# Substitutions in a minibinder against a GatB/YqeY domain-containing protein

The target is a GatB/YqeY domain-containing protein from Candidatus Magasanikbacteria.

Target sequence: MNTKEKIEQDAVVALKNKESRLSILRMLKTALQNAIIEKRGKENNPQVELTEEEVLSIIRRQIKQLKDALVDFAKANRTELLEKAQEEIIVLEQYLPAELTVEEVAKLVDEAIKELSATAKDLGKVMGLVMKKAGGRAEGNTVKELVSKKLV

Starting binder sequence: SPEDDLIRLVRMLLRKYGVEAVASGYVNIAQAETPEERRRYERLHAEFERGMRRIARDPNLSLEQKEDAAVRLHEEYIAKL

This is the structural model for those sequences.
Amino acid sequence: MNTKEKIEQDAVVALKNKESRLSILRMLKTALQNAIIEKRGKENNPQVELTEEEVLSIIRRQIKQLKDALVDFAKANRTELLEKAQEEIIVLEQYLPAELTVEEVAKLVDEAIKELSATAKDLGKVMGLVMKKAGGRAEGNTVKELVSKKLV
Amino acid sequence: SPEDDLIRLVRMLLRKYGVEAVASGYVNIAQAETPEERRRYERLHAEFERGMRRIARDPNLSLEQKEDAAVRLHEEYIAKL
């Protein structure tokens, strides 16, 4: 069962059980549907679906937005909104694969540099290959830092 | 479920320590003055979050034991700041 199907199943369960996570799952479903519609238009193909990587990317964007809002809520002492945002982040994070450790990312960076025979000017190429090898299990800023460090 | 336990632990920390328990990592990262300082706060916060998830997922701990472990983990995290 792919991630989109899991989200849809969990939303059905949340509705039946009147769970608080229903609202964030509905918002996520709407974001996924909007992305499907846009992709079908761009590719002129009404049968195309989101890839697993595209679904994970959308989830990460939603989490980032919640984390940014959390900072604002903390500064404004909006305790109830802060608690709700944190709970929503926890719910959304369950759909993300376990992140690679720094050591695992460093291995992928070494592999990518070797495959590309990369130098410092190839940061973007190395970044792209590492993100592909990670399969969505590595955060871009972490990868960028490791790549920059290793391309002395 | 591990996610339900994680939510319970975060709520407990929020009630015990207020906004500081939940938000301080995110605020420190946002307010960091240098890239090196930001990376340090990101690492410390990520270690804390990983520890919280490990505690929440531990099948050998009762909820009370998870709460005690979470308090110790949080105090260790704050001490490193």
């Amino acid at each position: 069962m792919n991630t989109k199907e899991k989200i849809e199943q969990d939303a059905v369960v949340a509705l039946k059980n009147k769970e608080s996570r229903l609202s964030i799952l509905r918002m996520l479903k709407t974001a996924l549907q909007n992305a499907i519609i846009e992709k079908r238009g761009k590719e002129n193909n009404p049968q195309v679906e989101l890839t697993e990587e595209e679904v994970l990317s959308i989830i990460r964007r939603q989490i980032k937005q919640l984390k940014d809002a959390l900072v604002d809520f903390a500064k404004a002492n909006r305790t109830e909104l802060l608690e709700k945002a944190q709970e929503e982040i926890i719910v959304l994070e369950q759909y993300l694969p376990a992140e690679l450790t720094v050591e695992e990312v460093a291995k992928l960076v070494d592999e990518a540099i070797k495959e590309l025979s990369a130098t410092a000017k190839d940061l973007g190429k190395v970044m792209g290959l590492v993100m592909k090898k990670a399969g969505g299990r590595a955060e871009g800023n972490t990868v960028k830092e490791l790549v920059s460090k290793k391309l002395v | 479920s591990p996610e339900d336990d994680l939510i319970r632990l975060v709520r407990m920390l929020l009630r015990k320590y207020g906004v500081e328990a939940v938000a301080s990592g995110y605020v420190n990262i946002a307010q960091a003055e240098t890239p090196e300082e930001r990376r340090r706060y990101e690492r410390l916060h990520a270690e804390f979050e990983r520890g919280m998830r490990r505690i929440a997922r531990d099948p050998n701990l009762s909820l009370e034991q998870k709460e005690d472990a979470a308090v110790r983990l949080h105090e260790e995290y704050i001490a490193k700041l």

All structures and binding changes described here are computed predictions, and none has been checked by measurement.

## L6R/Y26F

The variant L6R/Y26F is predicted to improve binding over the starting design. In the binder's first helix, R6 keeps leucine's contact with target I90 and adds a salt bridge to target E93, as suits a long side chain with a positive tip. In the second helix, F26 lies against target K67 and L70, just as tyrosine did. The salt bridge is a plausible source of the gain, though neither substitution is tested alone. This variant becomes the parent sequence.

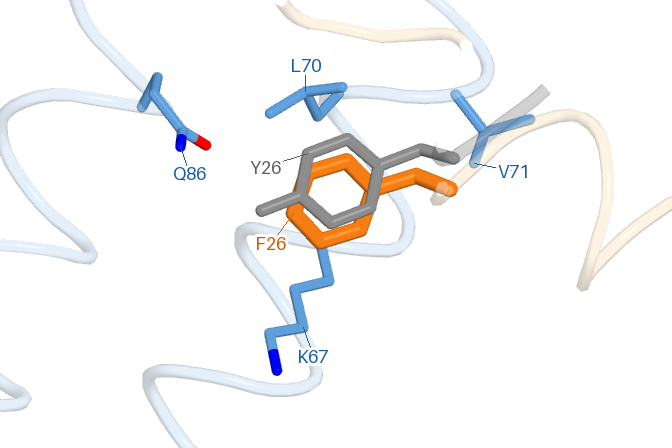
Y26F beside target K67, L70, V71 and Q86, with the old side chain gray, the new one orange and target residues blue. Throughout, dashed lines are the polar contacts of just the one model drawn; the text goes by what most predictions agree on, which may be fewer bonds.

## F26K/R39E

F26K/R39E is expected to hurt binding badly. In the parent sequence, F26 rests on target K67 and L70, while R39, in the third helix, only grazes target N141. The variant has no reliable modelled pose, so the cause must be inferred: trading a ring for a flexible, charged lysine may give up nonpolar packing. Neither substitution is kept.

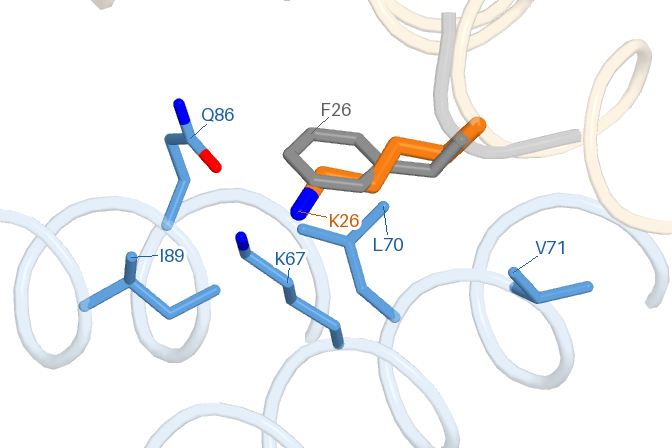
F26K overlaid on the parent's pose, near target K67, L70, V71, Q86 and I89.

## R6W/F26N

R6W/F26N comes out far behind in the prediction and is dropped. The binder cannot be placed with confidence, but chemistry suggests two costs. Tryptophan cannot reproduce R6's salt bridge to target E93, and a small, polar asparagine offers target K67 and L70 much less surface than F26 does.

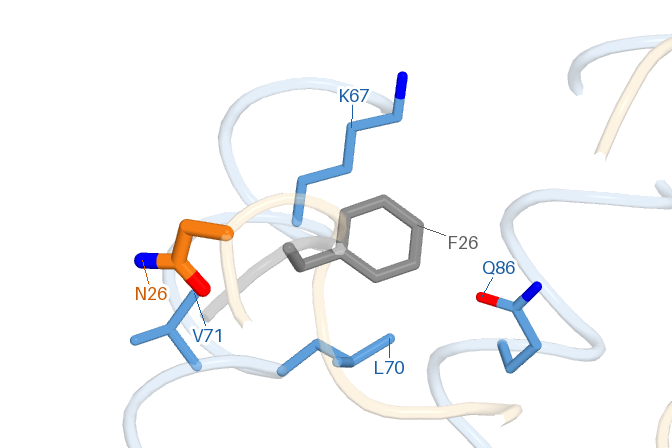
F26N superimposed on the parent's pose, with target K67, L70, V71 and Q86.

## V10F

The single substitution V10F is predicted to be helpful. Valine at this first-helix position touches target Q86, whereas phenylalanine also reaches target L82 and E83. The larger side chain probably covers more of the target helix, including the carbon portions of its polar residues. The gain comes even though binder R6 loses its salt bridge to target E93 in this model. F10 joins the parent sequence.

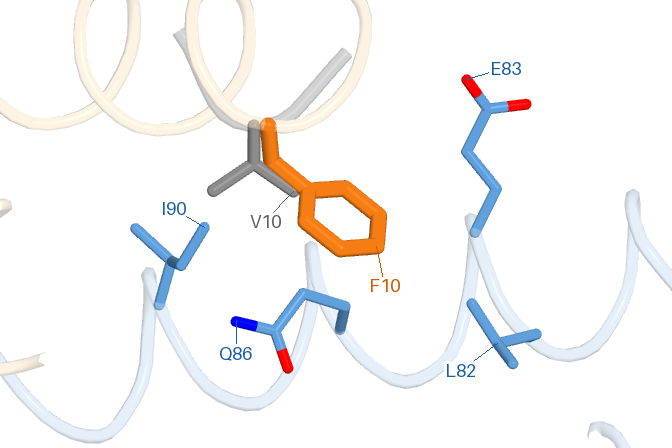
V10F with target L82, E83, Q86 and I90.

## V19I/R53K

Together, V19I/R53K are predicted to impair binding severely, so the parent sequence stands. Binder V19, in the second helix, sits against target A74 and T79, and binder R53, in the third, just brushes target E93. Both substitutions are conservative, yet no dependable pose emerges. Position 19 may have little spare room, but the contacts do not explain so large a loss.

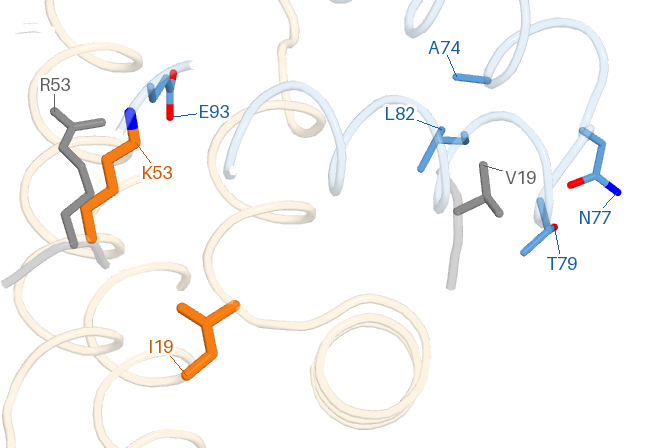
V19I/R53K laid over the parent's pose, with target A74, N77, T79, L82 and E93.

## E3Y/R53Y

In the prediction, E3Y/R53Y comes out behind. Binder Y3, in the first helix, touches target Q94 as glutamate did, and Y53 turns a marginal contact with target E93 into a hydrogen bond. These contacts do not account for the loss, although removing a positive charge near an acidic surface might contribute. The variant is set aside.

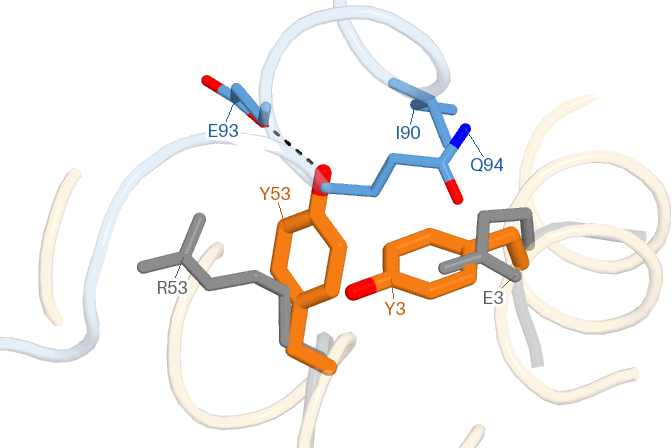
E3Y/R53Y near target I90, E93 and Q94.

## R6H/E49P

R6H/E49P is predicted to be very harmful and is discarded. In the parent sequence, R6 leans on target I90, and E49 sits near the like charge of target E93. Removing that repulsion could be useful, but proline lacks the backbone hydrogen-bond donor a helix needs and may distort the third helix. Histidine also has less reach than arginine. With no trustworthy pose, both explanations remain tentative.

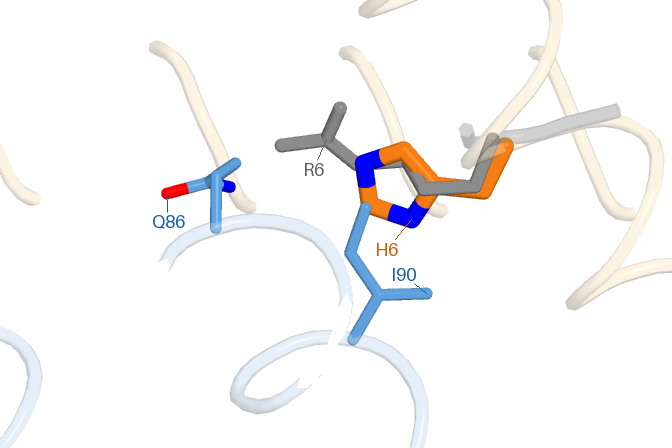
R6H beside target Q86 and I90.

## F10L/F26W

F10L/F26W falls far behind the parent sequence in the prediction, and its placement is uncertain. Leucine may cover less of target L82, E83 and Q86 than F10 does, while tryptophan's double ring may be too bulky for F26's place against target K67 and L70. Both phenylalanines stay.

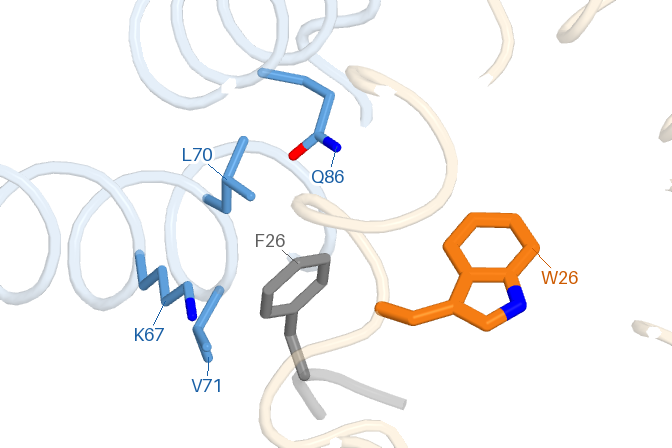
F26W overlaid on the parent's pose, beside target K67, L70, V71 and Q86.

## F26Y/R43H

F26Y/R43H is expected to help binding. The restored tyrosine keeps the ring against target K67 and L70 and adds a hydrogen bond to target Q86. At position 43, in the binder's third helix, neither residue makes a persistent target contact in this comparison. The hydroxyl is therefore the more visible explanation, but a contribution from H43 cannot be excluded. Both substitutions are carried forward.

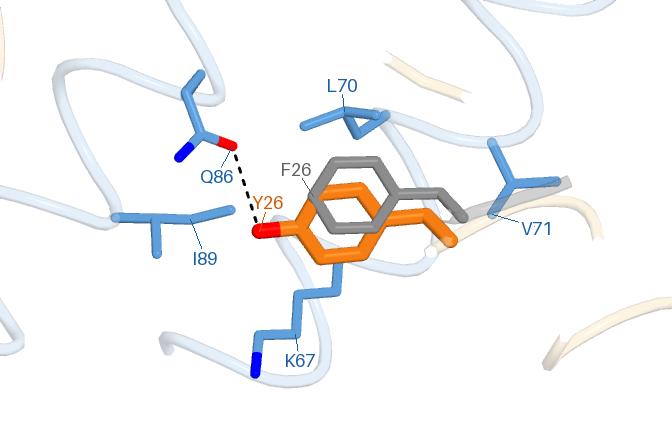
F26Y among target K67, L70, V71, Q86 and I89.

## F10M/S24G

F10M/S24G is predicted to be harmless, with no clear benefit. Methionine retains F10's contacts with target E83 and Q86 and exchanges target L82 for E87 and I90. Binder position 24, in the second helix, has no lasting contact before or after.

Elsewhere, binder V19 trades target A74 for L82, binder V22 gains target L82 and Q86, and binder Y26 loses its hydrogen bond. These shifts may roughly cancel. The parent sequence is unchanged.

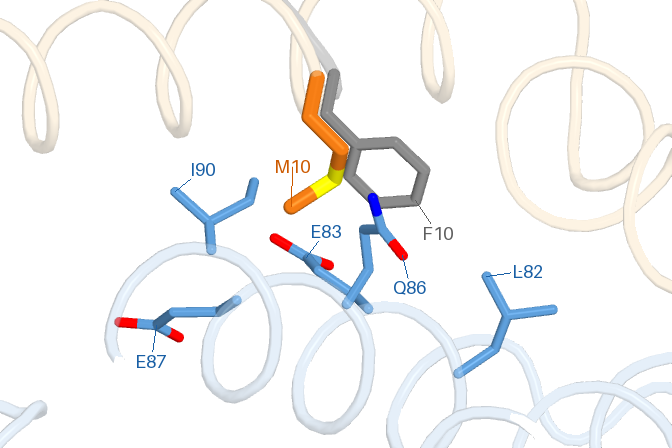
F10M with target L82, E83, Q86, E87 and I90.

## F10R/V19F

The pair F10R/V19F is expected to hurt binding greatly and is not retained. No convincing complex is modelled. Arginine may be a poor replacement for the ring that covers target L82, E83 and Q86, despite the nearby negative charge. Phenylalanine may also crowd the spot where binder V19 meets target A74 and T79, which would agree with the result for V19I/R53K.

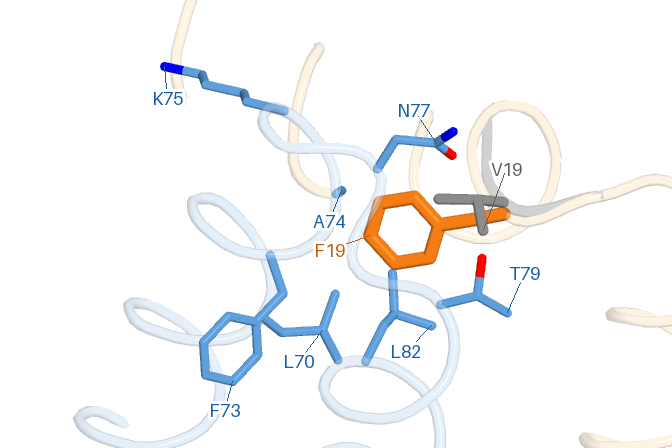
V19F superimposed on the parent's pose, near target residues including F73, A74, T79 and L82.

## I7R/A30K

I7R/A30K is predicted to impair binding. In the parent sequence, I7 in the first helix contacts target E87 and I90, and A30 in the second meets target V71. Neither replacement holds a steady contact, and the binder adopts a different pose. Long, charged side chains seem ill suited to at least one of these sites, and the variant is dropped.

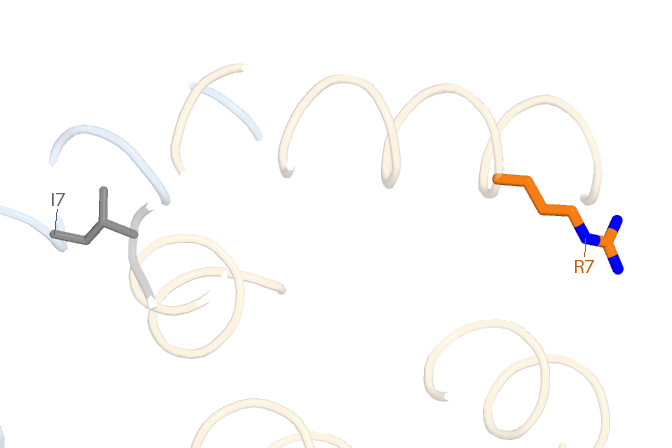
I7R with the parent binder laid onto the new pose, where no target residue is near enough to draw.

## E3V/F10Y

E3V/F10Y comes out ahead in the prediction. Valine keeps the contact with target Q94, adds a nonpolar one with target V91 and removes a negative charge from beside an acidic helix. Y10 still meets target Q86 but contacts target I90 in place of L82 and E83. Meanwhile, binder V22 picks up target L82 and Q86, and binder V19 leaves target A74. Either substitution could supply the gain, and both enter the parent sequence.

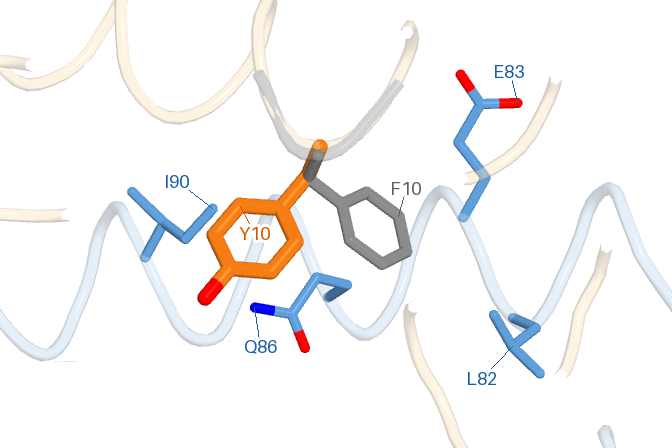
F10Y beside target L82, E83, Q86 and I90.

## R6E/V22A

R6E/V22A is predicted to be strongly harmful, leaving no reliable pose. In the current parent sequence, R6 lies on target I90 and again forms a salt bridge with target E93, an attraction that glutamate would likely turn into repulsion. Alanine is probably too small to fill V22's place among target L70, L82 and Q86. Neither is adopted.

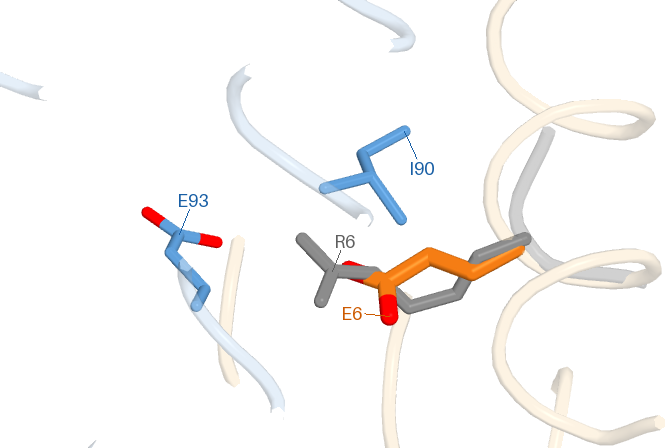
R6E laid over the parent's pose, with target I90 and E93.

## I7N

On its own, I7N is expected to hurt binding. Asparagine touches the same target residues as isoleucine, E87 and I90, so the difference presumably lies in the quality of the contact. A polar amide is costly to remove from water and is a poor partner for target I90. The binder keeps I7.

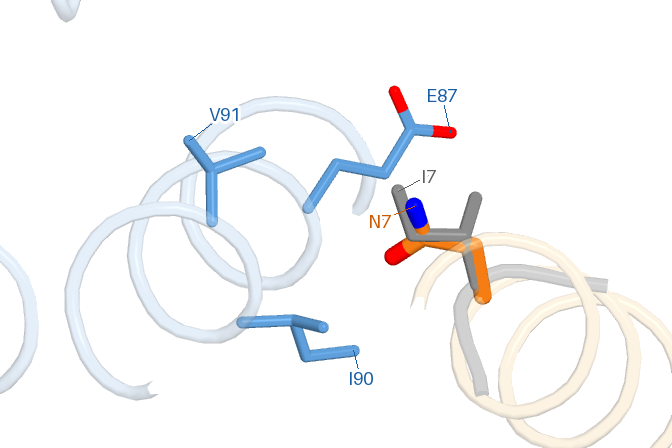
I7N near target E87, I90 and V91.

## R15Y/V27E

The prediction puts R15Y/V27E far behind, with no well-defined pose. Tyrosine cannot maintain the salt bridge from R15, in the binder's first helix, to target E83. In the second helix, V27 only skims target V71 and A74, but glutamate would bring a charge close to those nonpolar residues. Either effect may matter, and the parent sequence stays as it is.

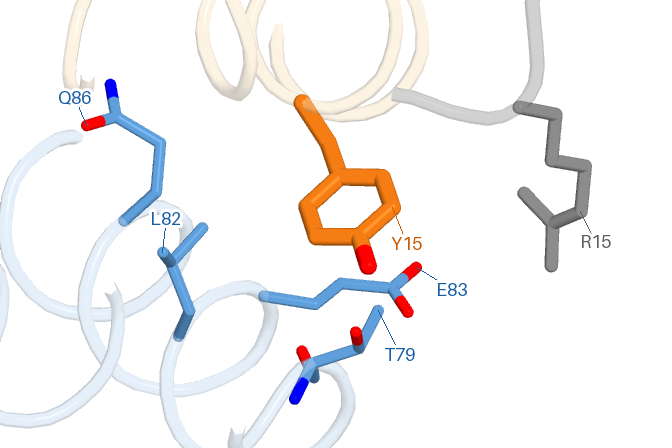
R15Y overlaid on the parent's pose, near target T79, L82, E83 and Q86.

## R6A/L14F

R6A/L14F is predicted to impair binding and is not kept. Alanine still touches target I90 but gives up the salt bridge to target E93. In the first helix, F14 extends leucine's contact with target E83 to target L82 and Q86, the very residues that binder V22 loses, so the ring may simply displace a neighbor. New salt bridges, from binder E49 to target K67 and from binder R53 to target E93, apparently do not compensate.

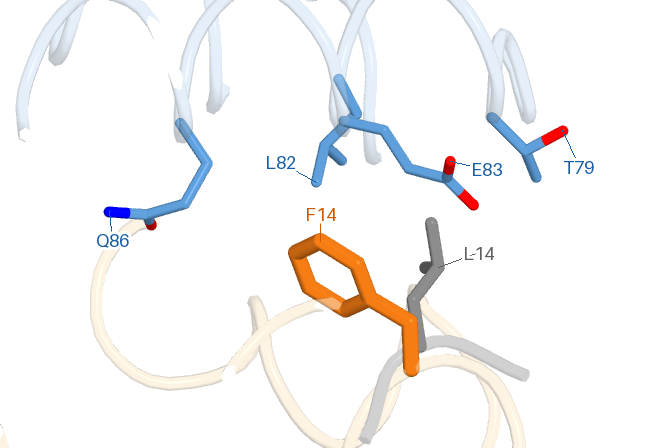
L14F with target T79, L82, E83 and Q86.

## R11Y

R11Y is predicted to be harmful. Arginine at this first-helix position forms a salt bridge with target E87, whereas tyrosine hydrogen-bonds to that residue and rests against target E83. A positive charge appears to serve this acidic patch better than a neutral ring, so R11 remains.

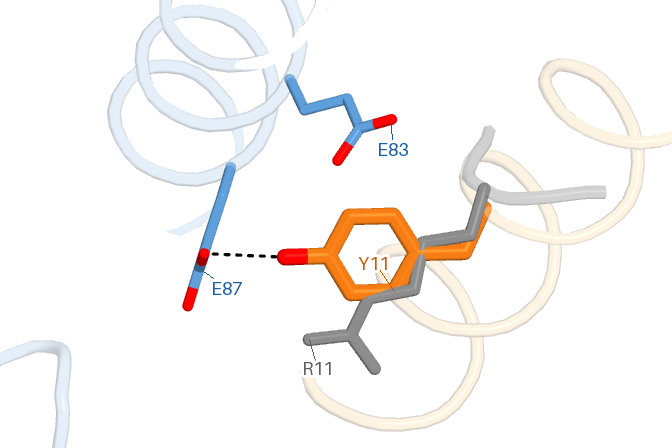
R11Y beside target E83 and E87.

## The best design and what the target favors

The best design in the series is the E3V/F10Y variant, which differs from the start by E3V/L6R/V10Y/R43H. It is predicted to bind far better than the starting design, and its interface is modelled with confidence.

Final sequence: SPVDDRIRLYRMLLRKYGVEAVASGYVNIAQAETPEERRRYEHLHAEFERGMRRIARDPNLSLEQKEDAAVRLHEEYIAKL

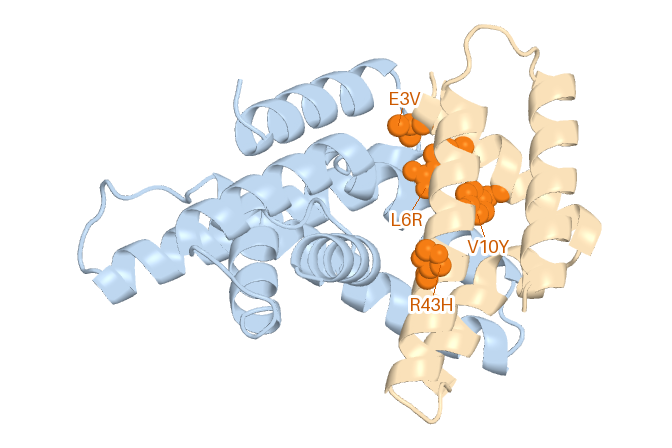
The whole final complex, with the target pale blue, the binder pale orange and side chains that differ from the start as orange spheres.

The predictions favor a first helix that combines nonpolar packing with positive charge. Binder R6, R11 and R15 pair with target E93, E87 and E83, respectively, while V3 and I7 cover target V91 and I90. Binder position 10 favors a large, uncharged side chain: phenylalanine beats valine, and tyrosine and methionine are accommodated in paired substitutions. The evidence is most direct for positions 7, 10 and 11, each of which is changed alone.

On the second helix, the predictions favor tyrosine or phenylalanine at position 26, against target K67 and L70. Compact nonpolar residues complete that face, with binder V19 and V22 around target L82 and binder A30 on target V71. The third helix's role is less certain, although the final model shows a hydrogen bond from binder H43 to target E139 and a salt bridge from binder R50 to target E99.

The predictions argue against polar residues at binder position 7 and against removing the first helix's salt-bridging arginines. They also disfavor variants with larger residues at 19, alanine at 22, charges at 10, 27 or 30, proline within the third helix, or lysine, asparagine or tryptophan at 26. Most of these appear only in pairs, so their individual costs remain uncertain.